Side-chain changes in a minibinder against a bacterial acyl-CoA thioesterase

This site on a bacterial acyl-CoA thioesterase poses a mixed chemical problem: a binder must pair with an exposed strand, cover nonpolar side chains and accommodate nearby charges of both signs. All structures and binding outcomes here come from computed models, not measurements.

Target sequence: MMPRDTNAQGTIFGGVILSYIDQAGAIEARRQGANIMLTVAMDKITFHQPVFVGDLVSFWTETIRIGNTSITVKVVVDVFRGNGSAQKLLVTEAQVVYVNVGEDRKPAPIRRAG

Starting 87-residue binder: DRNGPDPILFFNESIRRRLADPDGFAAELEELIREGRAIRLEIFANDFDASSSPITDEDRASLRRVAELLRRALADRGEPQEIRIVN

Each trial mutates the baseline, the best design so far, which stays in place unless a variant outscores it. Mutated residues are the binder's, and the partners they touch are the target's.

The first trial puts aspartate in place of both Glu13, which has no steady contact, and Glu35, which grazes Lys88. The pair is predicted to improve binding and becomes the baseline. Asp35 forms a salt bridge with Lys88, a plausible contributor, while binder Ser51 gains a hydrogen bond to Asp5 and binder Phe48 leaves Ser19 and Tyr20.

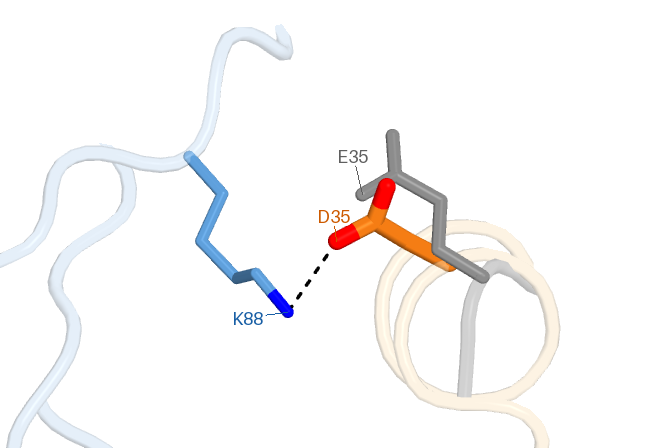
Aspartate in place of Glu35 near target Lys88, with the old side chain gray, the new orange and the target blue. The close-ups each come from a single predicted structure, whose polar contacts are dashed; the text goes by what most predictions agree on, which may be fewer bonds.

Trial 2 places leucine at Pro7, aspartate at Asn12, and arginine at Glu31 and Ser51. Pro7 rests on Trp60, Asn12 is free, Glu31 touches Phe80, and Ser51 bonds to Asp5. The variant scores above the baseline and replaces it. Leu7 spans Ser58 and Trp60, Asp12 bonds to Met1's backbone, and Arg51 meets Arg4 and Asp5. Binder Asp6 gains a backbone bond to Thr61 and a salt bridge to target Arg31, so better strand pairing may contribute.

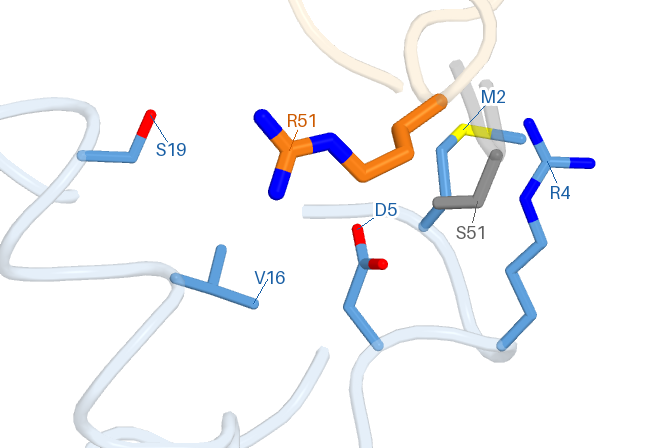
Arginine in place of Ser51, with target Met2, Arg4, Asp5, Val16 and Ser19.

Trial 3 introduces lysine at Leu7, phenylalanine at Ile8, tyrosine at Phe10 and valine at Phe25. Ile8 pairs with Phe59's backbone, Phe10 lies against Tyr20, Gln23, Ala24, Ile27 and Phe59, and Phe25 covers Leu56. The set is predicted to impair binding severely. No reliable pose emerges, perhaps because so much nonpolar packing changes together.

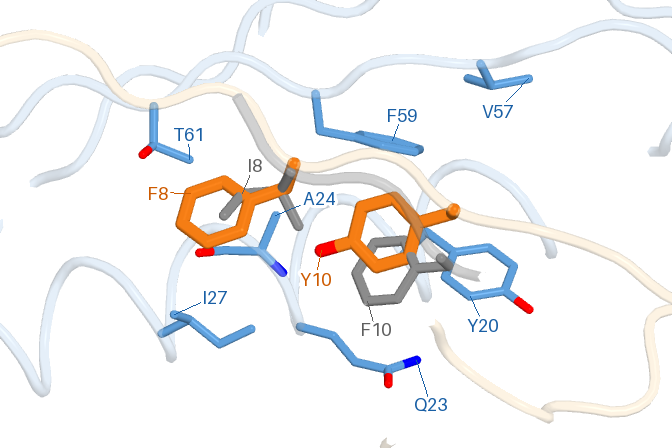
Tyrosine at Phe10 and phenylalanine at Ile8, with target Tyr20, Ile27 and Phe59.

Trial 4 has tyrosine in place of Ser14, which bonds to the Gly54 and Asp55 backbones, and threonine in place of Arg51, beside Arg4 and Asp5. The result scores level with the baseline. Tyr14 lies across Gly54, Asp55 and Leu56, possibly offsetting lost contacts from binder Ile15 and Arg18. Thr51 only brushes Met2.

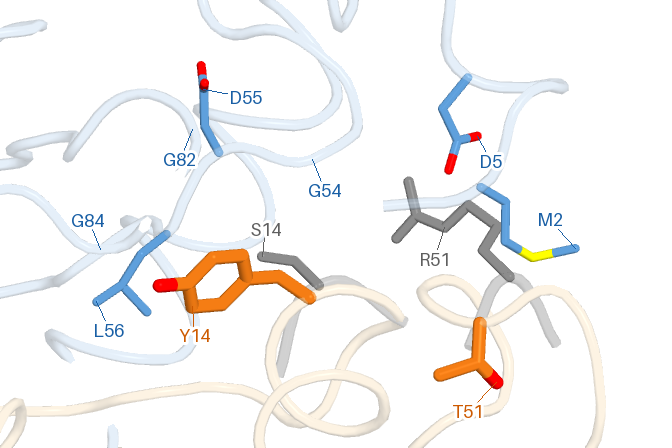
Tyrosine at Ser14 and threonine at Arg51, with target Met2, Asp5, Gly54 and Leu56.

Trial 5 puts asparagine in place of Phe10, lodged between the target's helix and strand, and aspartate in place of the noncontacting Asn46. This is predicted to diminish binding sharply. Asp46 stays free and Asn10 keeps only Tyr20, suggesting that a small polar group cannot replace the ring.

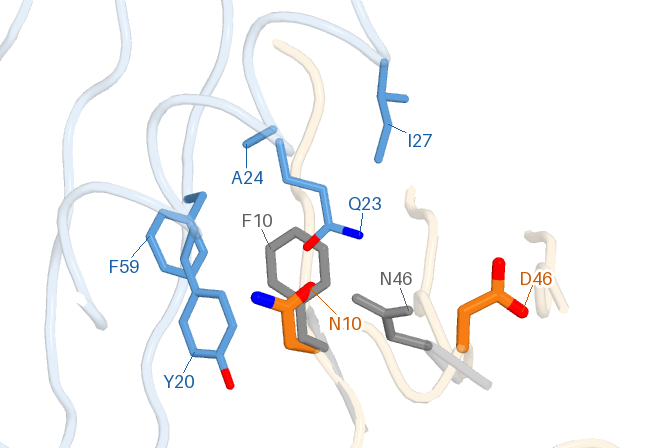
Asparagine at Phe10 and aspartate at Asn46, with target Tyr20, Ile27 and Phe59.

Trial 6 substitutes alanine for Leu32, a helix residue on Phe80, and valine for Ala38, a loop residue on Trp60. The design scores far below the baseline. Both contacts persist, and although binder Ile8 stops packing against Phe59, the contacts offer no clear explanation.

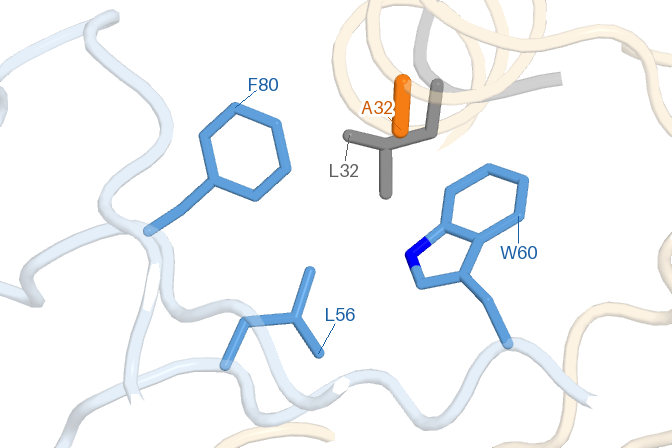
Alanine in place of Leu32, with target Leu56, Trp60 and Phe80.

Trial 7 places arginine at Asn3, which bonds to Gln32, and tyrosine at Ala50, which skims Arg4. Predicted binding is essentially unchanged. Neither new side chain holds a contact, so the old ones appear dispensable.

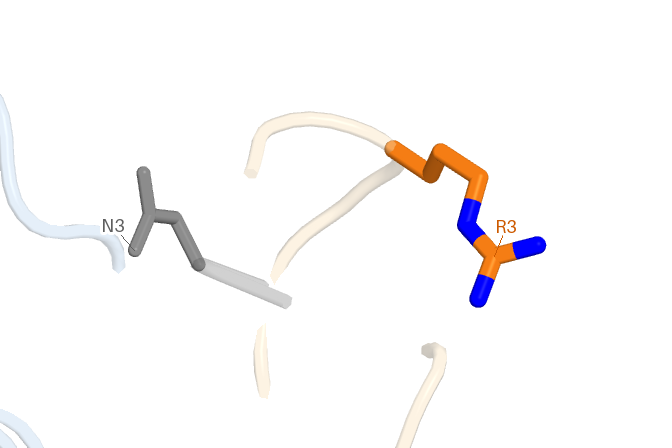
Arginine in place of Asn3, with the old binder overlaid on the new pose and no target residue close enough to draw.

Trial 8 restores proline in place of Leu7, on Ser58 and Trp60, and puts lysine in place of binder Glu28, on Leu56. The pair is predicted to impair binding greatly. Pro7 reaches only Trp60, Lys28 grazes Phe80 and Ser85, and binder Asp6 loses its bonds to Thr61 and Arg31. Proline, lacking a backbone NH, may disturb the strand.

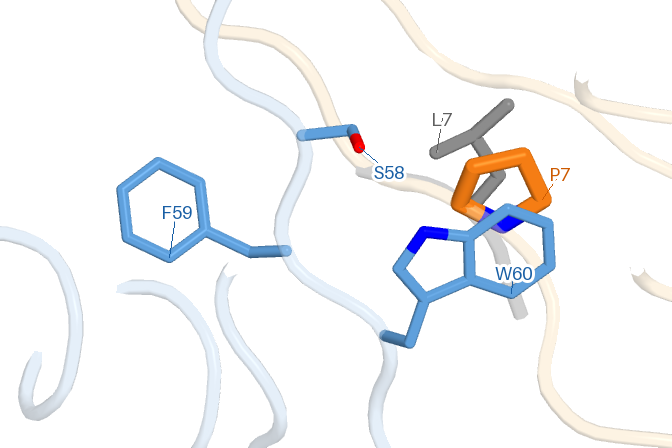
Proline in place of Leu7, with target Ser58, Phe59 and Trp60.

Trial 9 has isoleucine in place of Asp6, which bonds to Thr61 and Arg31 but sits near target Glu28, and methionine in place of Leu7, on Ser58 and Trp60. It scores about the same, in a different pose. Ile6 takes Phe10's site and pairs with Phe59, while Met7 meets Leu56, suggesting that the strand slides to bury a different nonpolar group.

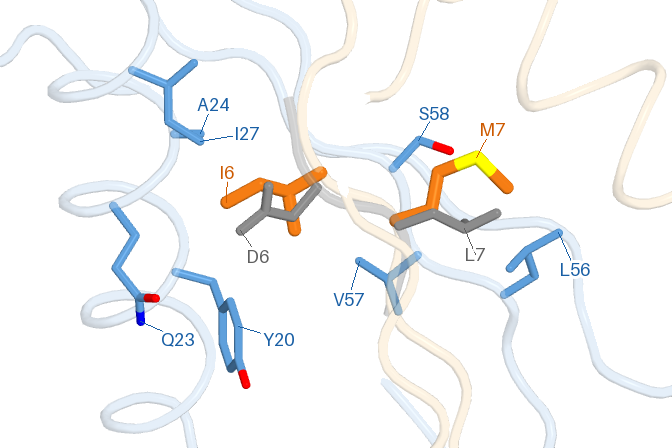
Isoleucine at Asp6 and methionine at Leu7, with the old binder overlaid on the new pose beside target Tyr20, Leu56 and Ser58.

Trial 10 puts isoleucine in place of Leu32, on Phe80, and proline in place of Phe48, now without a steady partner. The combination is predicted to boost binding and is carried forward. Ile32 touches both Trp60 and Phe80, Pro48 brushes Gln23, and binder Ile8 trades packing on Phe59 for Ala24. Fuller aromatic coverage or a stiffer loop could be responsible.

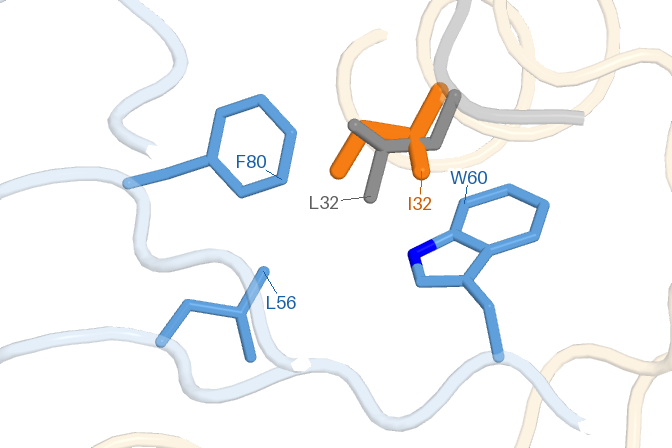
Isoleucine in place of Leu32, with target Leu56, Trp60 and Phe80.

Trial 11 substitutes leucine for Asp6, between target Glu28 and Arg31, and serine for the noncontacting Ile39. The score holds roughly steady. Leu6 keeps the backbone bond to Thr61, and losing attraction and repulsion together may cancel out.

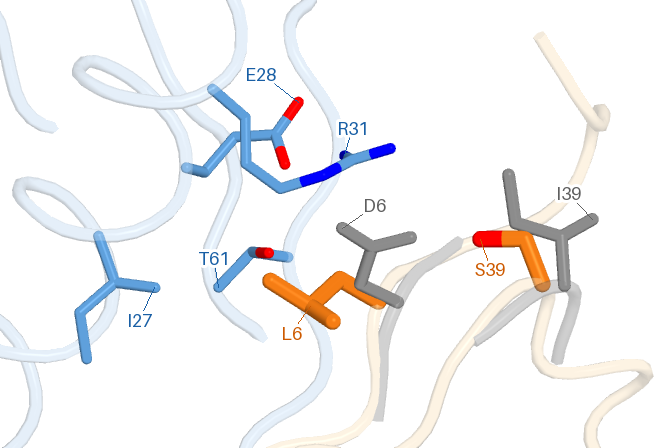
Leucine at Asp6 and serine at Ile39, with target Ile27, Glu28, Arg31 and Thr61.

Trial 12 places arginine at Asn3, now grazing Gln32 and Thr63, and tyrosine at Asp12, bonded to Met1. The variant scores far below the baseline and has no dependable pose. Since Arg3 is tolerated in trial 7, bulky Tyr12 is the likelier cause.

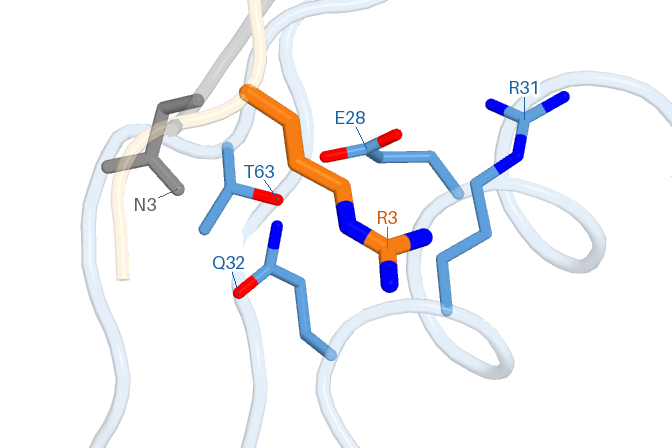
Arginine in place of Asn3, with target Glu28, Arg31, Gln32 and Thr63.

Trial 13 has leucine in place of Arg17, barely reaching Val53 and Gly54, and glutamate in place of Asp49, bonded to Gln23. Predicted binding hardly moves. Leu17 is free, while the longer Glu49 adds Ser19 and Tyr20, perhaps balancing the binder's lost contacts with Met1 and Met2.

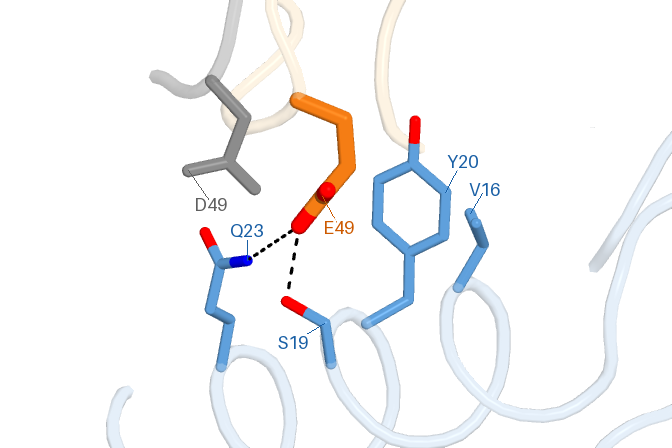
Glutamate in place of Asp49, with target Val16, Ser19, Tyr20 and Gln23.

Trial 14 puts glycine in place of Ala38, on Trp60, and lysine in place of Arg40, against the like-charged target Arg31. These mutations are predicted to diminish binding substantially. Lys40 keeps the same contact, Gly38 scarcely reaches Trp60, and contacts with Met1 and Met2 weaken. Removing the methyl group may cost packing and loosen the loop.

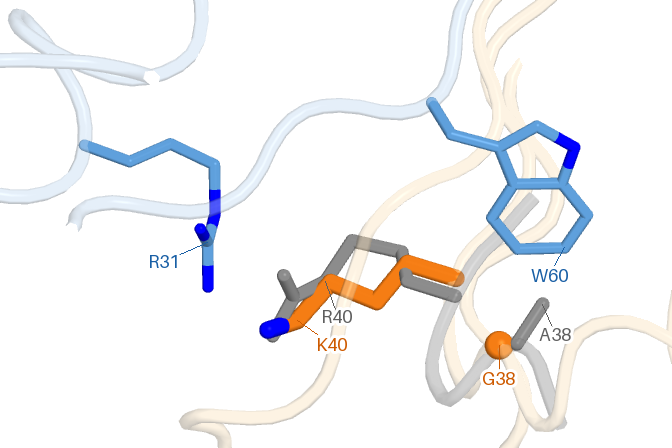
Lysine at Arg40 and glycine at Ala38, with target Arg31 and Trp60.

Trial 15 introduces methionine at Phe10, in its helix-and-strand site, and proline at Arg17, near Val53 and Gly54. The design scores far below the baseline. Met10 retains Tyr20, Ala24 and Phe59 but misses Gln23 and Ile27. Poorer filling could explain the drop, as could proline distorting the binder's first helix.

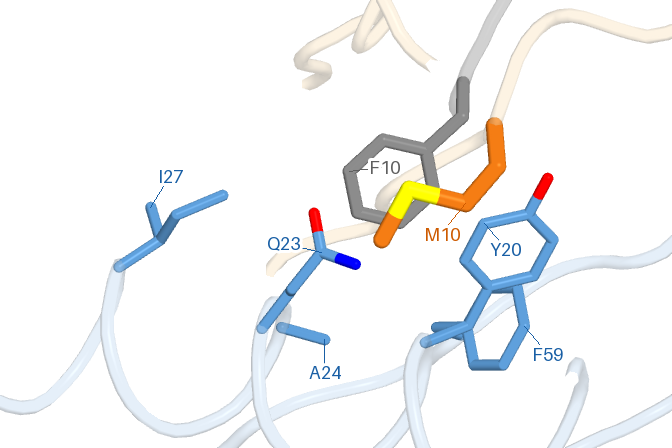
Methionine in place of Phe10, with target Tyr20, Gln23, Ala24, Ile27 and Phe59.

Trial 16 has arginine in place of Ser14, bonded to Gly54 and Asp55, and tyrosine in place of Arg40, on target Arg31. The pair is predicted to impair binding heavily. Arg14 touches Asp55 without those bonds, and Tyr40 barely meets Arg31. Tyrosine at 14 also forfeits the bonds in trial 4, so their loss alone seems an insufficient explanation.

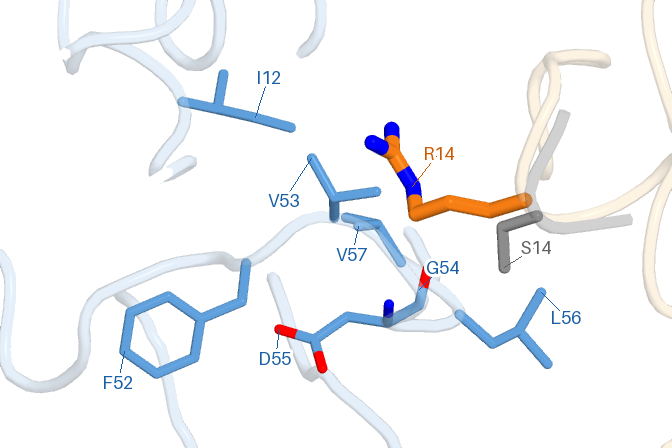
Arginine in place of Ser14, with target Val53, Gly54, Asp55 and Leu56.

Trial 17 substitutes valine for Leu7, on Ser58 and Trp60, and glutamine for Arg18, which bonds to Gly54's backbone and covers Leu56. It scores far below the baseline. Val7 keeps only Trp60 and Gln18 has no steady partner, suggesting that the shorter side chains lack reach.

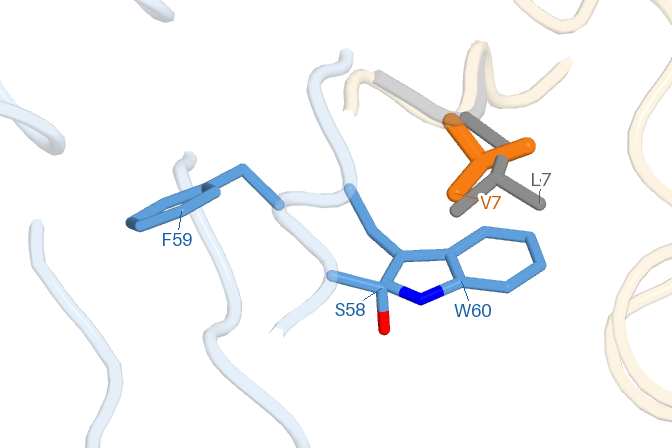
Valine in place of Leu7, with target Ser58, Phe59 and Trp60.

The best design comes from trial 10 and carries the mutations of trials 1, 2 and 10. It scores far above the start, with a confidently modelled interface.

Final sequence: DRNGPDLILFFDDSIRRRLADPDGFAAELERIIRDGRAIRLEIFANDPDARSSPITDEDRASLRRVAELLRRALADRGEPQEIRIVN

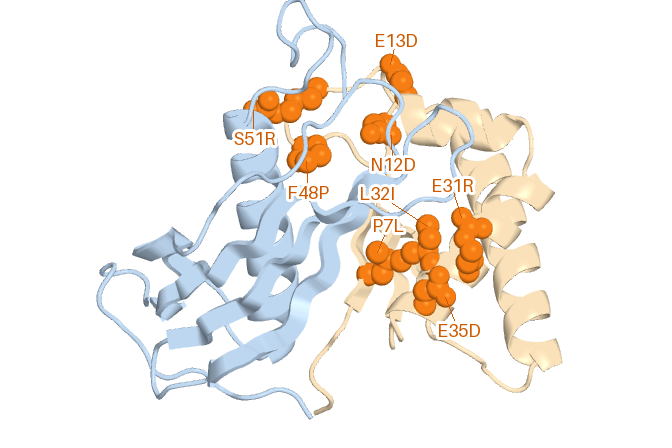
The final complex, with the target pale blue, the binder pale orange and side chains that differ from the start as orange spheres.

Although no mutation is tested alone, the predictions favor a binder strand paired with target Phe59 and Thr61, carrying leucine at 7 over Ser58 and Trp60, isoleucine at 8 against Ala24 and Ile27, and phenylalanine at 10 between Tyr20 and Phe59. Around it, they favor binder Ile32 across Trp60 and Phe80, Ala38 on Trp60, Phe25 on Leu56, and hydrogen-bond donors such as Ser14 and Arg18 facing Gly54's backbone. Binder positions 6, 49 and 51 appear more forgiving. The predictions argue against replacing Phe10, shortening the side chains at 7, 32 or 38, placing tyrosine at 12, or putting proline at 7 or 17.